A minibinder against the ribonuclease VapC

The target is VapC from Gammaproteobacteria: MSSAPAYLLDTNILSDLVRNPQGVMAERITDAGESTVCTSIMVAAEIRYAAEKSGSISLADRVDLLLSAIDVLPLKAPADRRCGQLRHHLTRQGTPIGPNDLLIAAHALSAELTLVTANVKEFSRVPALAVENWLRHYP

The starting design is a 93-residue minibinder: DEDERFEKFRDFLDEIIEEMFKKGRYSKGFLLFLKFVRRMLERHSGKPISYSRVKLAFDIAAEQASREEREFYRRFFRRFFFGDDDFDDFFRR

In silico complex, binder last:
């Protein structure tokens, strides 16, 4: 009895969950259903780097536990095609996106998932990508 | 039989999560991290489950837990994992 994933969580969302295990992110994930959220291997790499950079063994352990508890999706075809198309489109528009964000966006597009991120401005430039910010509670 | 003990703990978690979800008595964050522990146990099928990883998961679940939530788990974890003294320390941070 499991639901298919619907939401791909970005690095800033996972970072908030690690820091606030009973905060708004935990509440939103519970409401959506824990089996409906996943993340990208690209996001996992970013948050593991952040933990290493911090020098905190405790943070690294918490990150490792979290990534073992949620689905971490591999970056597979057709994400490569989506990434190439997206990069070309944004470059021609004069609105390039950071390289890691590009891969995350392509991953969400290819997997047909809604990207959950606090960085709505950056990702809203990606055509056809559904984006939600679960940290925003202010009218 | 450490593996058998962990399997019984997993079954116990299923019962607790179902009861808490139906009653709505505990915070959503607490329930989520218990479900994360359950998923962690599922995904490590066929591999030994380390005490330290289980303890870390419950430490996270308990960080902002009420006294009632912590007491609830103290009673039930005694039966499945540890001697009474070890289990009492599990949630005292």
């Amino acid at each position: 009895m499991s639901s298919a994933p619907a939401y791909l969580l970005d690095t800033n969302i996972l970072s908030d969950l690690v820091r606030n295990p009973q905060g708004v992110m935990a509440e939103r994930i519970t409401d959506a259903g824990e089996s409906t959220v996943c993340t990208s291997i690209m996001v996992a790499a970013e948050i593991r780097y952040a933990a290493e950079k911090s020098g905190s063994i405790s943070l690294a352990d918490r990150v490792d536990l979290l990534l073992s508890a949620i689905d971490v999706l591999p970056l597979k075809a057709p994400a490569d095609r989506r990434c190439g198309q997206l990069r070309h489109h944004l470059t021609r528009q004069g609105t390039p996106i950071g390289p890691n964000d590009l891969l995350i966006a392509a991953h969400a597009l290819s997997a047909e998932l809604t990207l959950v991120t606090a960085n709505v401005k950056e990702f809203s430039r990606v055509p056809a990508l559904a984006v939600e910010n679960w940290l925003r509670h202010y009218p | 039989d450490e593996d058998e003990r962990f399997e019984k703990f997993r079954d116990f978690l299923d019962e607790i999560i179902e009861e808490m979800f139906k009653k709505g008595r505990y915070s959503k964050g607490f329930l989520l991290f218990l479900k994360f522990v359950r998923r962690m146990l599922e995904r490590h099928s066929g591999k030994p489950i380390s005490y330290s990883r289980v303890k870390l998961a419950f430490d996270i679940a308990a960080e902002q837990a009420s006294r009632e939530e912590r007491e609830f788990y103290r009673r039930f974890f005694r039966r499945f994992f540890f001697g009474d003294d070890d289990f009492d320390d599990f949630f005292r941070r």

The site on VapC is mostly helical. Leu17, Ile29, Leu65, Leu66, Ala69 and the loop residues Pro21 and Ile70 form a hydrophobic patch, bordered by Arg62 and the acidic Glu27, Glu34, Asp61, Asp64 and Asp71. The binder covers it with its second and third helices. All structures and outcomes here are computed, not measured. Each design is made from the best so far, the incumbent, and compared with it.

We begin with K28R + I60R. The binder's Lys28 lies against the target's Glu27 and Thr30 and pairs with Asp31, while its Ile60 rests on Pro21 and Arg62. The pair compromises predicted affinity, and no reliable pose emerges. An arginine at 60 may be repelled by Arg62, though either change could be responsible.

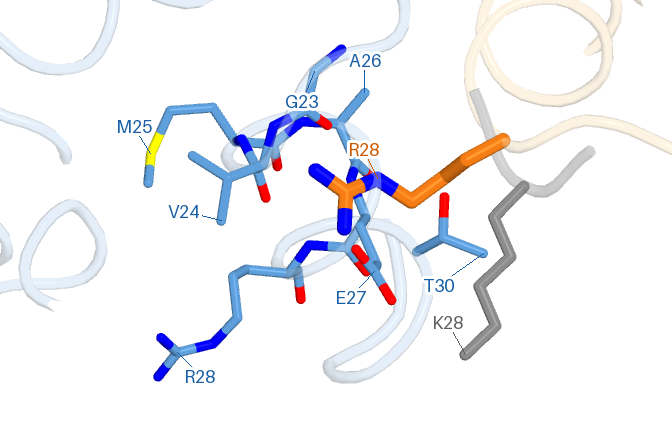
K28R overlaid on the earlier pose near Glu27 and Thr30, with the old side chain gray, the new one orange and target residues blue. In every panel, a dashed line is a polar contact in that particular model; only those that persist from model to model count as bonds in the text.

Next is L32G + R53K. The binder's Leu32 sits on the target's Ala26 and Ile29, and its Arg53 forms a salt bridge with Asp64 and a hydrogen bond to Ser68. The predicted outcome is a loss of affinity, with the placement uncertain. Glycine removes a hydrophobic side chain, and lysine offers fewer hydrogen bonds than arginine, so both are suspects.

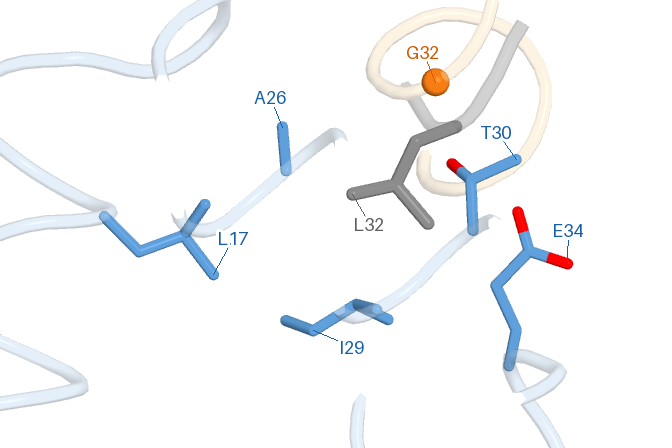
L32G beside the target's Ala26 and Ile29.

R39Y + R53E replaces that same Arg53 along with the binder's Arg39, which pairs with the target's Asp71 and hydrogen-bonds to the Ala69 backbone. This makes for a worse binder in the model, without a dependable pose. Both salt bridges are presumably forfeited, and Glu53 would face the like charge of Asp64.

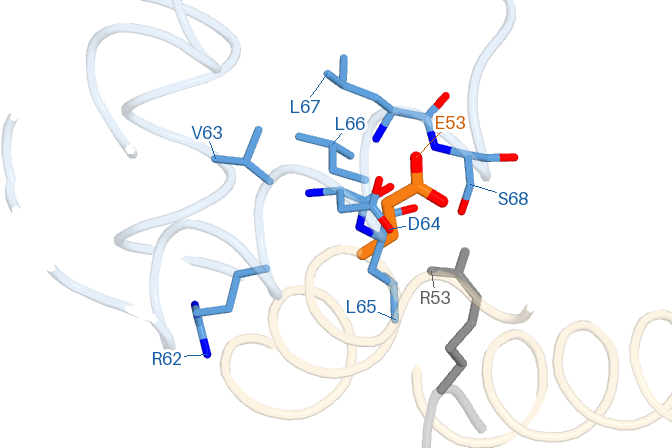
R53E overlaid on the earlier pose near the target's Asp64 and Ser68.

In F36Y + E63D, the binder's Phe36 starts out nestled among the target's Leu17, Leu66, Ala69 and Ile70, and its Glu63 touches Pro21 and pairs with Arg62. The changes weaken predicted binding and leave the docking unresolved. A hydroxyl may be costly in so greasy a pocket, and aspartate may fall short of Arg62.

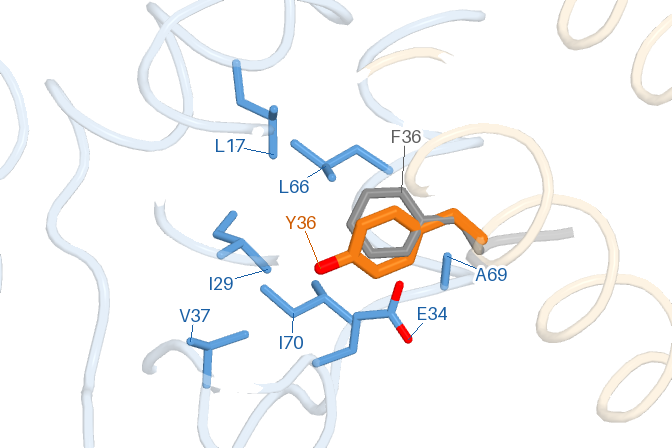
F36Y among the target's Leu17, Leu66, Ala69 and Ile70.

G29K adds a side chain where the binder only grazes the target's Pro21, Gln22 and Ala26. The prediction is a loss of affinity, with no trustworthy complex. Probably the helix passes too close here to accommodate lysine.

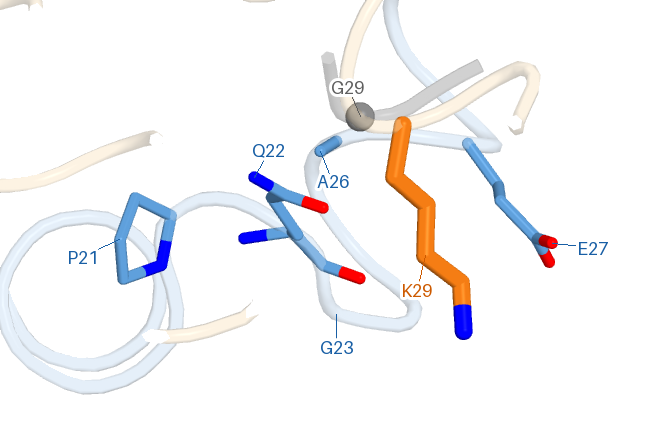
G29K near the target's Pro21, Gln22 and Ala26.

F36L + R43Y alters the pocket phenylalanine and the binder's Arg43, which pairs with the target's Asp71 and hydrogen-bonds to the backbone of Ser68 and Ile70. The modelled result is a worse binder of uncertain orientation. Leucine may underfill the pocket, and tyrosine cannot supply the charge.

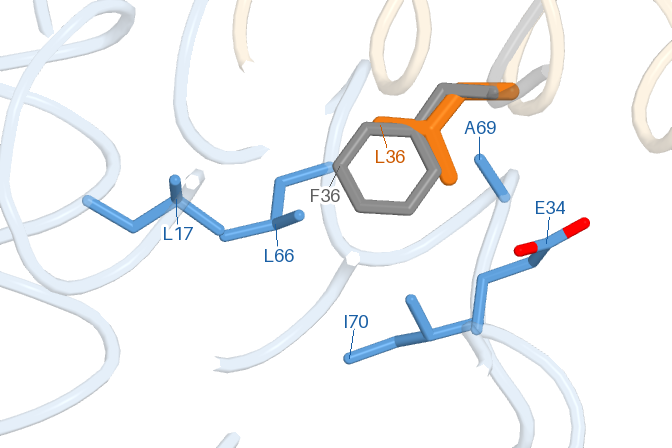
F36L facing the target's Leu17, Leu66, Ala69 and Ile70.

F36I changes only the ring that lies on the target's Leu17, Leu66, Ala69 and Ile70. The mutation compromises predicted affinity, again without a firm pose. Hydrophobicity alone seems insufficient, and the pocket likely prefers a large, flat, nonpolar group.

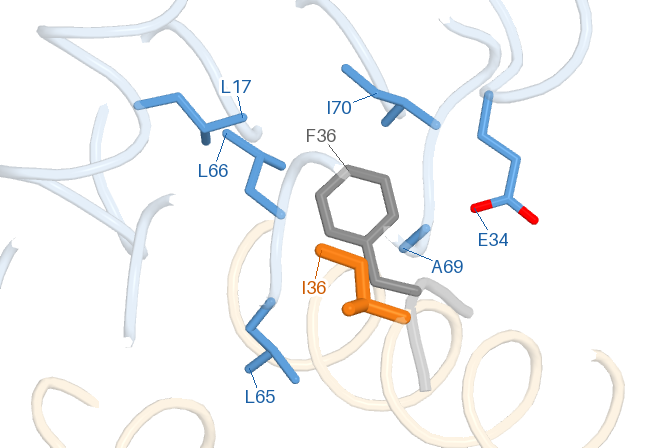
F36I with the target's Leu17, Leu66, Ala69 and Ile70.

M40L + A65E involves the binder's Met40, which leans on the target's Leu65, and its loop residue Ala65, which just brushes Gln22. Computed affinity falls, and the binder finds no clear seat. These modest contacts do not explain why.

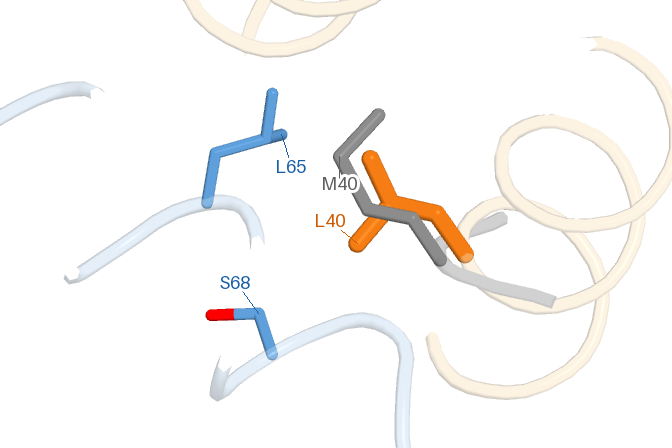
M40L beside the target's Leu65 and Ser68.

F36Y + R39A revisits the binder's pocket ring and the arginine that holds the target's Ala69 backbone and Asp71. It makes for a weaker predicted binder with no settled pose. A buried hydroxyl, a missing salt bridge or both could account for that.

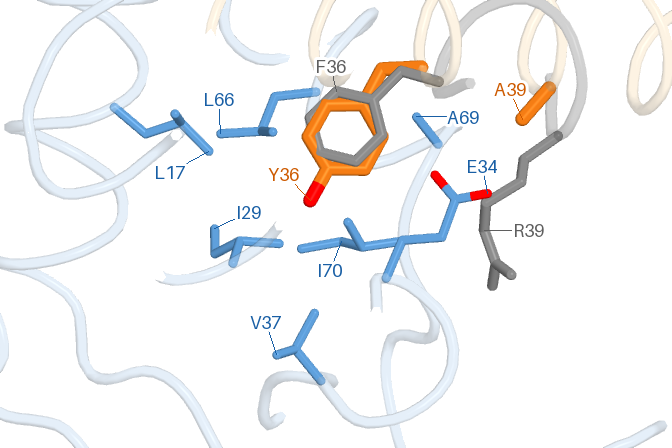
F36Y + R39A, with the target's Leu17, Leu66, Ala69 and Ile70 drawn.

In F33Y + H44A, the binder's Phe33 contacts the target's Leu17 and Pro21, while its His44 has no lasting contact. The pair boosts predicted affinity and becomes the incumbent. Tyr33 keeps Pro21 and trades Leu17 for Leu65, and Ala44 makes no steady contact either. The binder's Arg53 now lies against Leu65 and Ser68 but gives up its hydrogen bond to the serine, and Met40 leaves Leu65. Alanine favors helices and might help indirectly, but this design cannot apportion the credit.

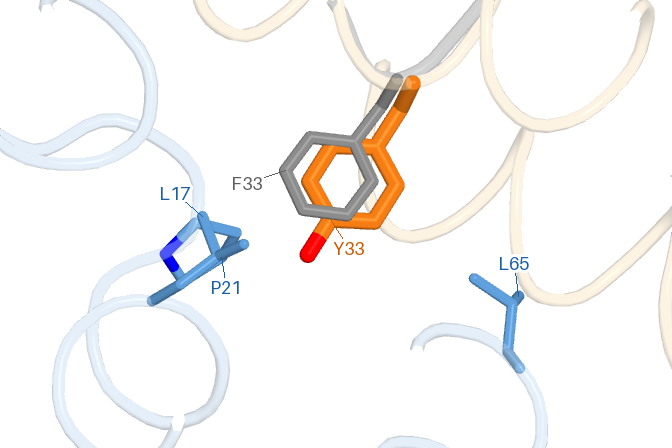
F33Y among the target's Leu17, Pro21 and Leu65.

Y33L + R38K replaces the binder's new tyrosine, on the target's Pro21 and Leu65, and its Arg38, which pairs with Glu34. The predicted outcome is a loss of affinity, with no credible pose. Lysine keeps the charge, so I would suspect the missing ring, although the two are not separated.

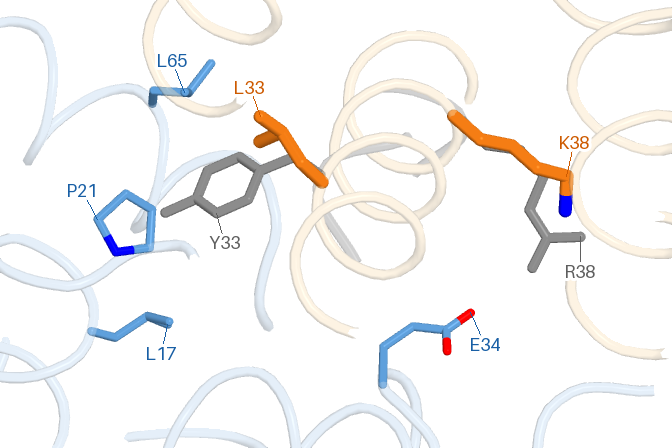
Y33L + R38K with the target's Pro21, Glu34 and Leu65.

G29F + R43L changes the binder's glycine by the target's Pro21, Gln22 and Ala26, and its arginine at Asp71 and the adjoining backbone. The model finds a far worse binder and cannot place it reliably. Crowding at 29 would agree with G29K, and leucine at 43 offers Asp71 no partner.

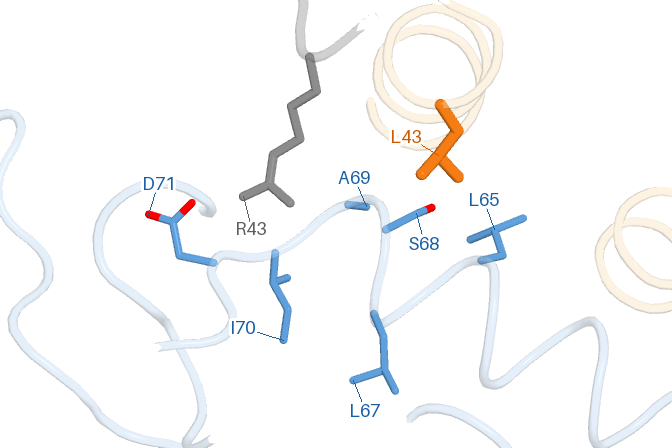
R43L overlaid on the earlier pose near the target's Ser68, Ile70 and Asp71.

L32G now comes alone, removing the binder's side chain that covers the target's Ala26 and Ile29. The mutation severely compromises predicted affinity, and the pose becomes doubtful. Glycine likely both leaves a cavity and loosens the helix.

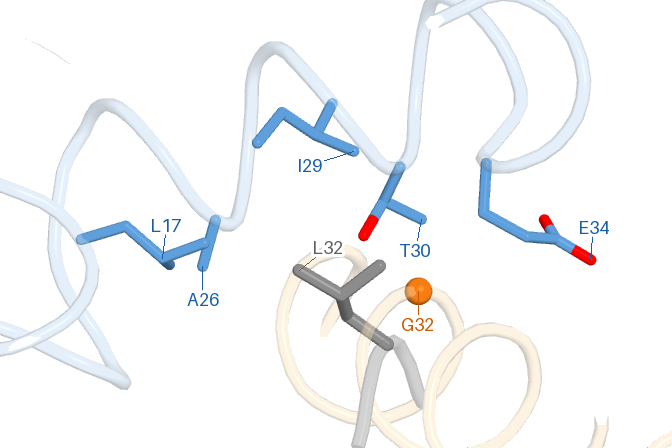
L32G overlaid on the earlier pose by the target's Ala26 and Ile29.

R43K + L56R changes the binder's Arg43, still at the target's Asp71 and the Ser68 and Ile70 backbone, and its Leu56, which rests on Asp61, Arg62 and Leu65. The prediction is a large gain of affinity, and this becomes the incumbent. Lys43 drops the backbone hydrogen bonds but keeps the Asp71 salt bridge and lies on Ala69. Arg56 forms a new salt bridge with Asp61. Elsewhere, the binder's Phe36 and Val37 reach Leu65 and its Arg39 reaches Ser35, while Lys28 lets go of Asp31 and backbone hydrogen bonds to Thr30 and Gln22 disappear. Giving Asp61 a positive partner is an attractive explanation, though neither change is tested alone.

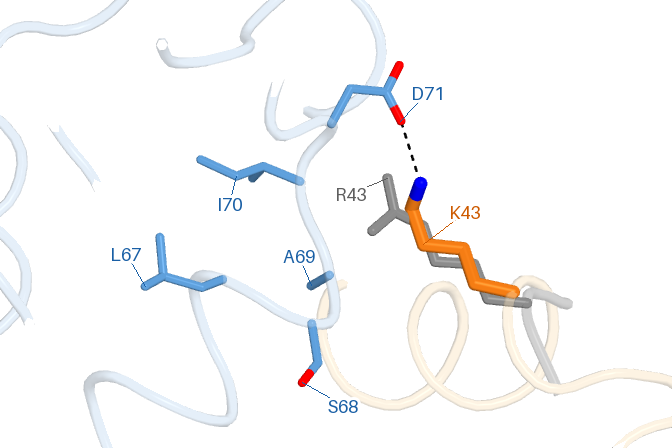
R43K near the target's Ala69 and Asp71.

D85P alters a binder loop residue with no persistent target contact. The design is an essentially unchanged binder by prediction, and the incumbent stays. Proline makes no steady contact either, as fits a position away from the site.

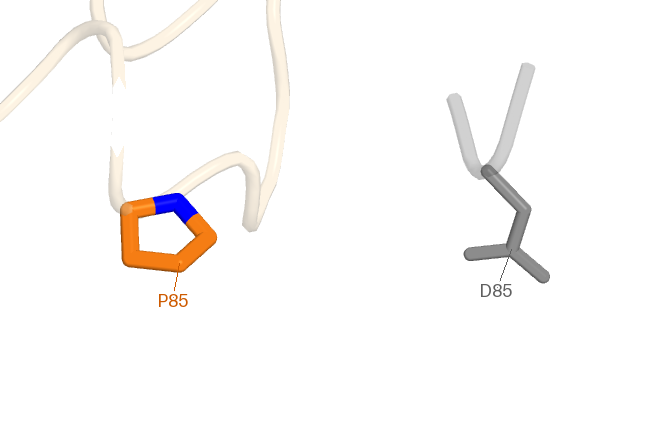
D85P, with the old binder overlaid on the new pose and no target residue close enough to draw.

In R39Y + E63D, the binder's Arg39 by now lies along the target's Glu34, Ser35 and Ala69, holding the Ala69 backbone and Asp71, whereas its Glu63 has no stable contact. The pair sharply lowers predicted affinity and yields no convincing complex. Losing the well-connected arginine is the likelier cause.

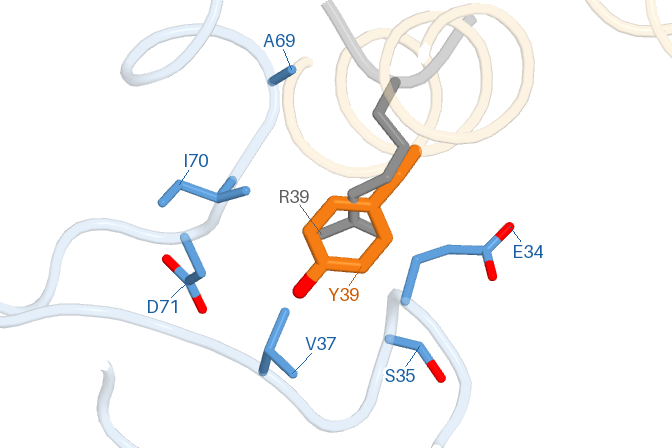
R39Y near the target's Glu34, Ser35, Ala69 and Asp71.

Y33F restores the binder's original residue in place of the tyrosine on the target's Pro21 and Leu65. The predicted outcome is a gain of affinity, making a new incumbent. Phe33 keeps both contacts and recovers Leu17, so the patch seems to prefer a ring without a hydroxyl. That hints that H44A drove the earlier gain, although the surroundings have since changed.

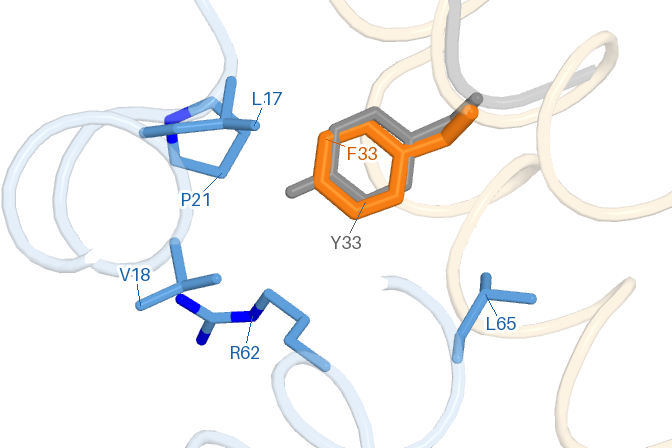
Y33F among the target's Leu17, Pro21 and Leu65.

L32G returns in this background, where the binder's Leu32 touches the target's Leu17 as well as Ala26 and Ile29. It makes for a far worse binder in the model, with no secure pose. The improvements elsewhere apparently cannot offset the missing leucine.

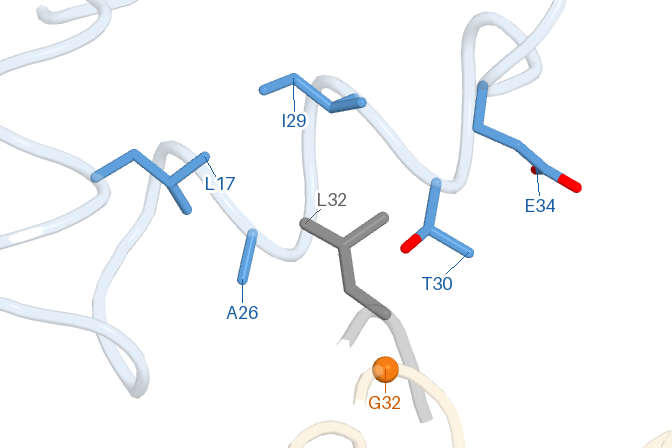
L32G overlaid on the earlier pose near the target's Leu17, Ala26 and Ile29.

The best design overall carries R43K + H44A + L56R, with Phe33 back as it began. It is predicted to bind far better than the starting design, and its modelled interface is confident.

Its sequence is: DEDERFEKFRDFLDEIIEEMFKKGRYSKGFLLFLKFVRRMLEKASGKPISYSRVKRAFDIAAEQASREEREFYRRFFRRFFFGDDDFDDFFRR

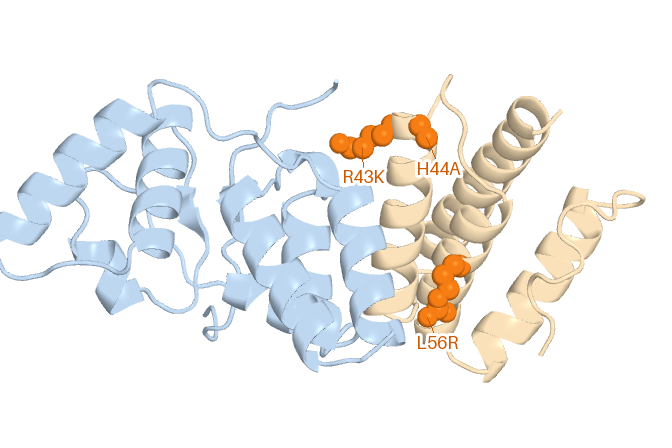
The final complex, with the target pale blue, the binder pale orange and side chains that differ from the start as orange spheres.

The predictions favor a hydrophobic center on the binder's second helix: leucine at 32 over the target's Leu17, Ala26 and Ile29, phenylalanine at 33 over Leu17, Pro21 and Leu65, and phenylalanine at 36 in the pocket bounded by Leu66, Ala69 and Ile70. The binder's Val37, Met40, Ala57 and Ile60 complete the cover on Leu65.

Around that center they favor positive side chains facing the target's acids: Lys35 and Arg38 toward Glu34, Arg39 and Lys43 toward Asp71, Arg53 toward Asp64, and Arg56 toward Asp61. The evidence for this rim comes from paired changes and modelled contacts, so it is less certain residue by residue.

They argue against glycine at binder position 32, bulk at 29, isoleucine at 36 and a hydroxyl on the ring at 33. More tentatively, they disfavor leucine or tyrosine at 36, arginine at 60, and giving up the positive charge at 39, 43 or 53.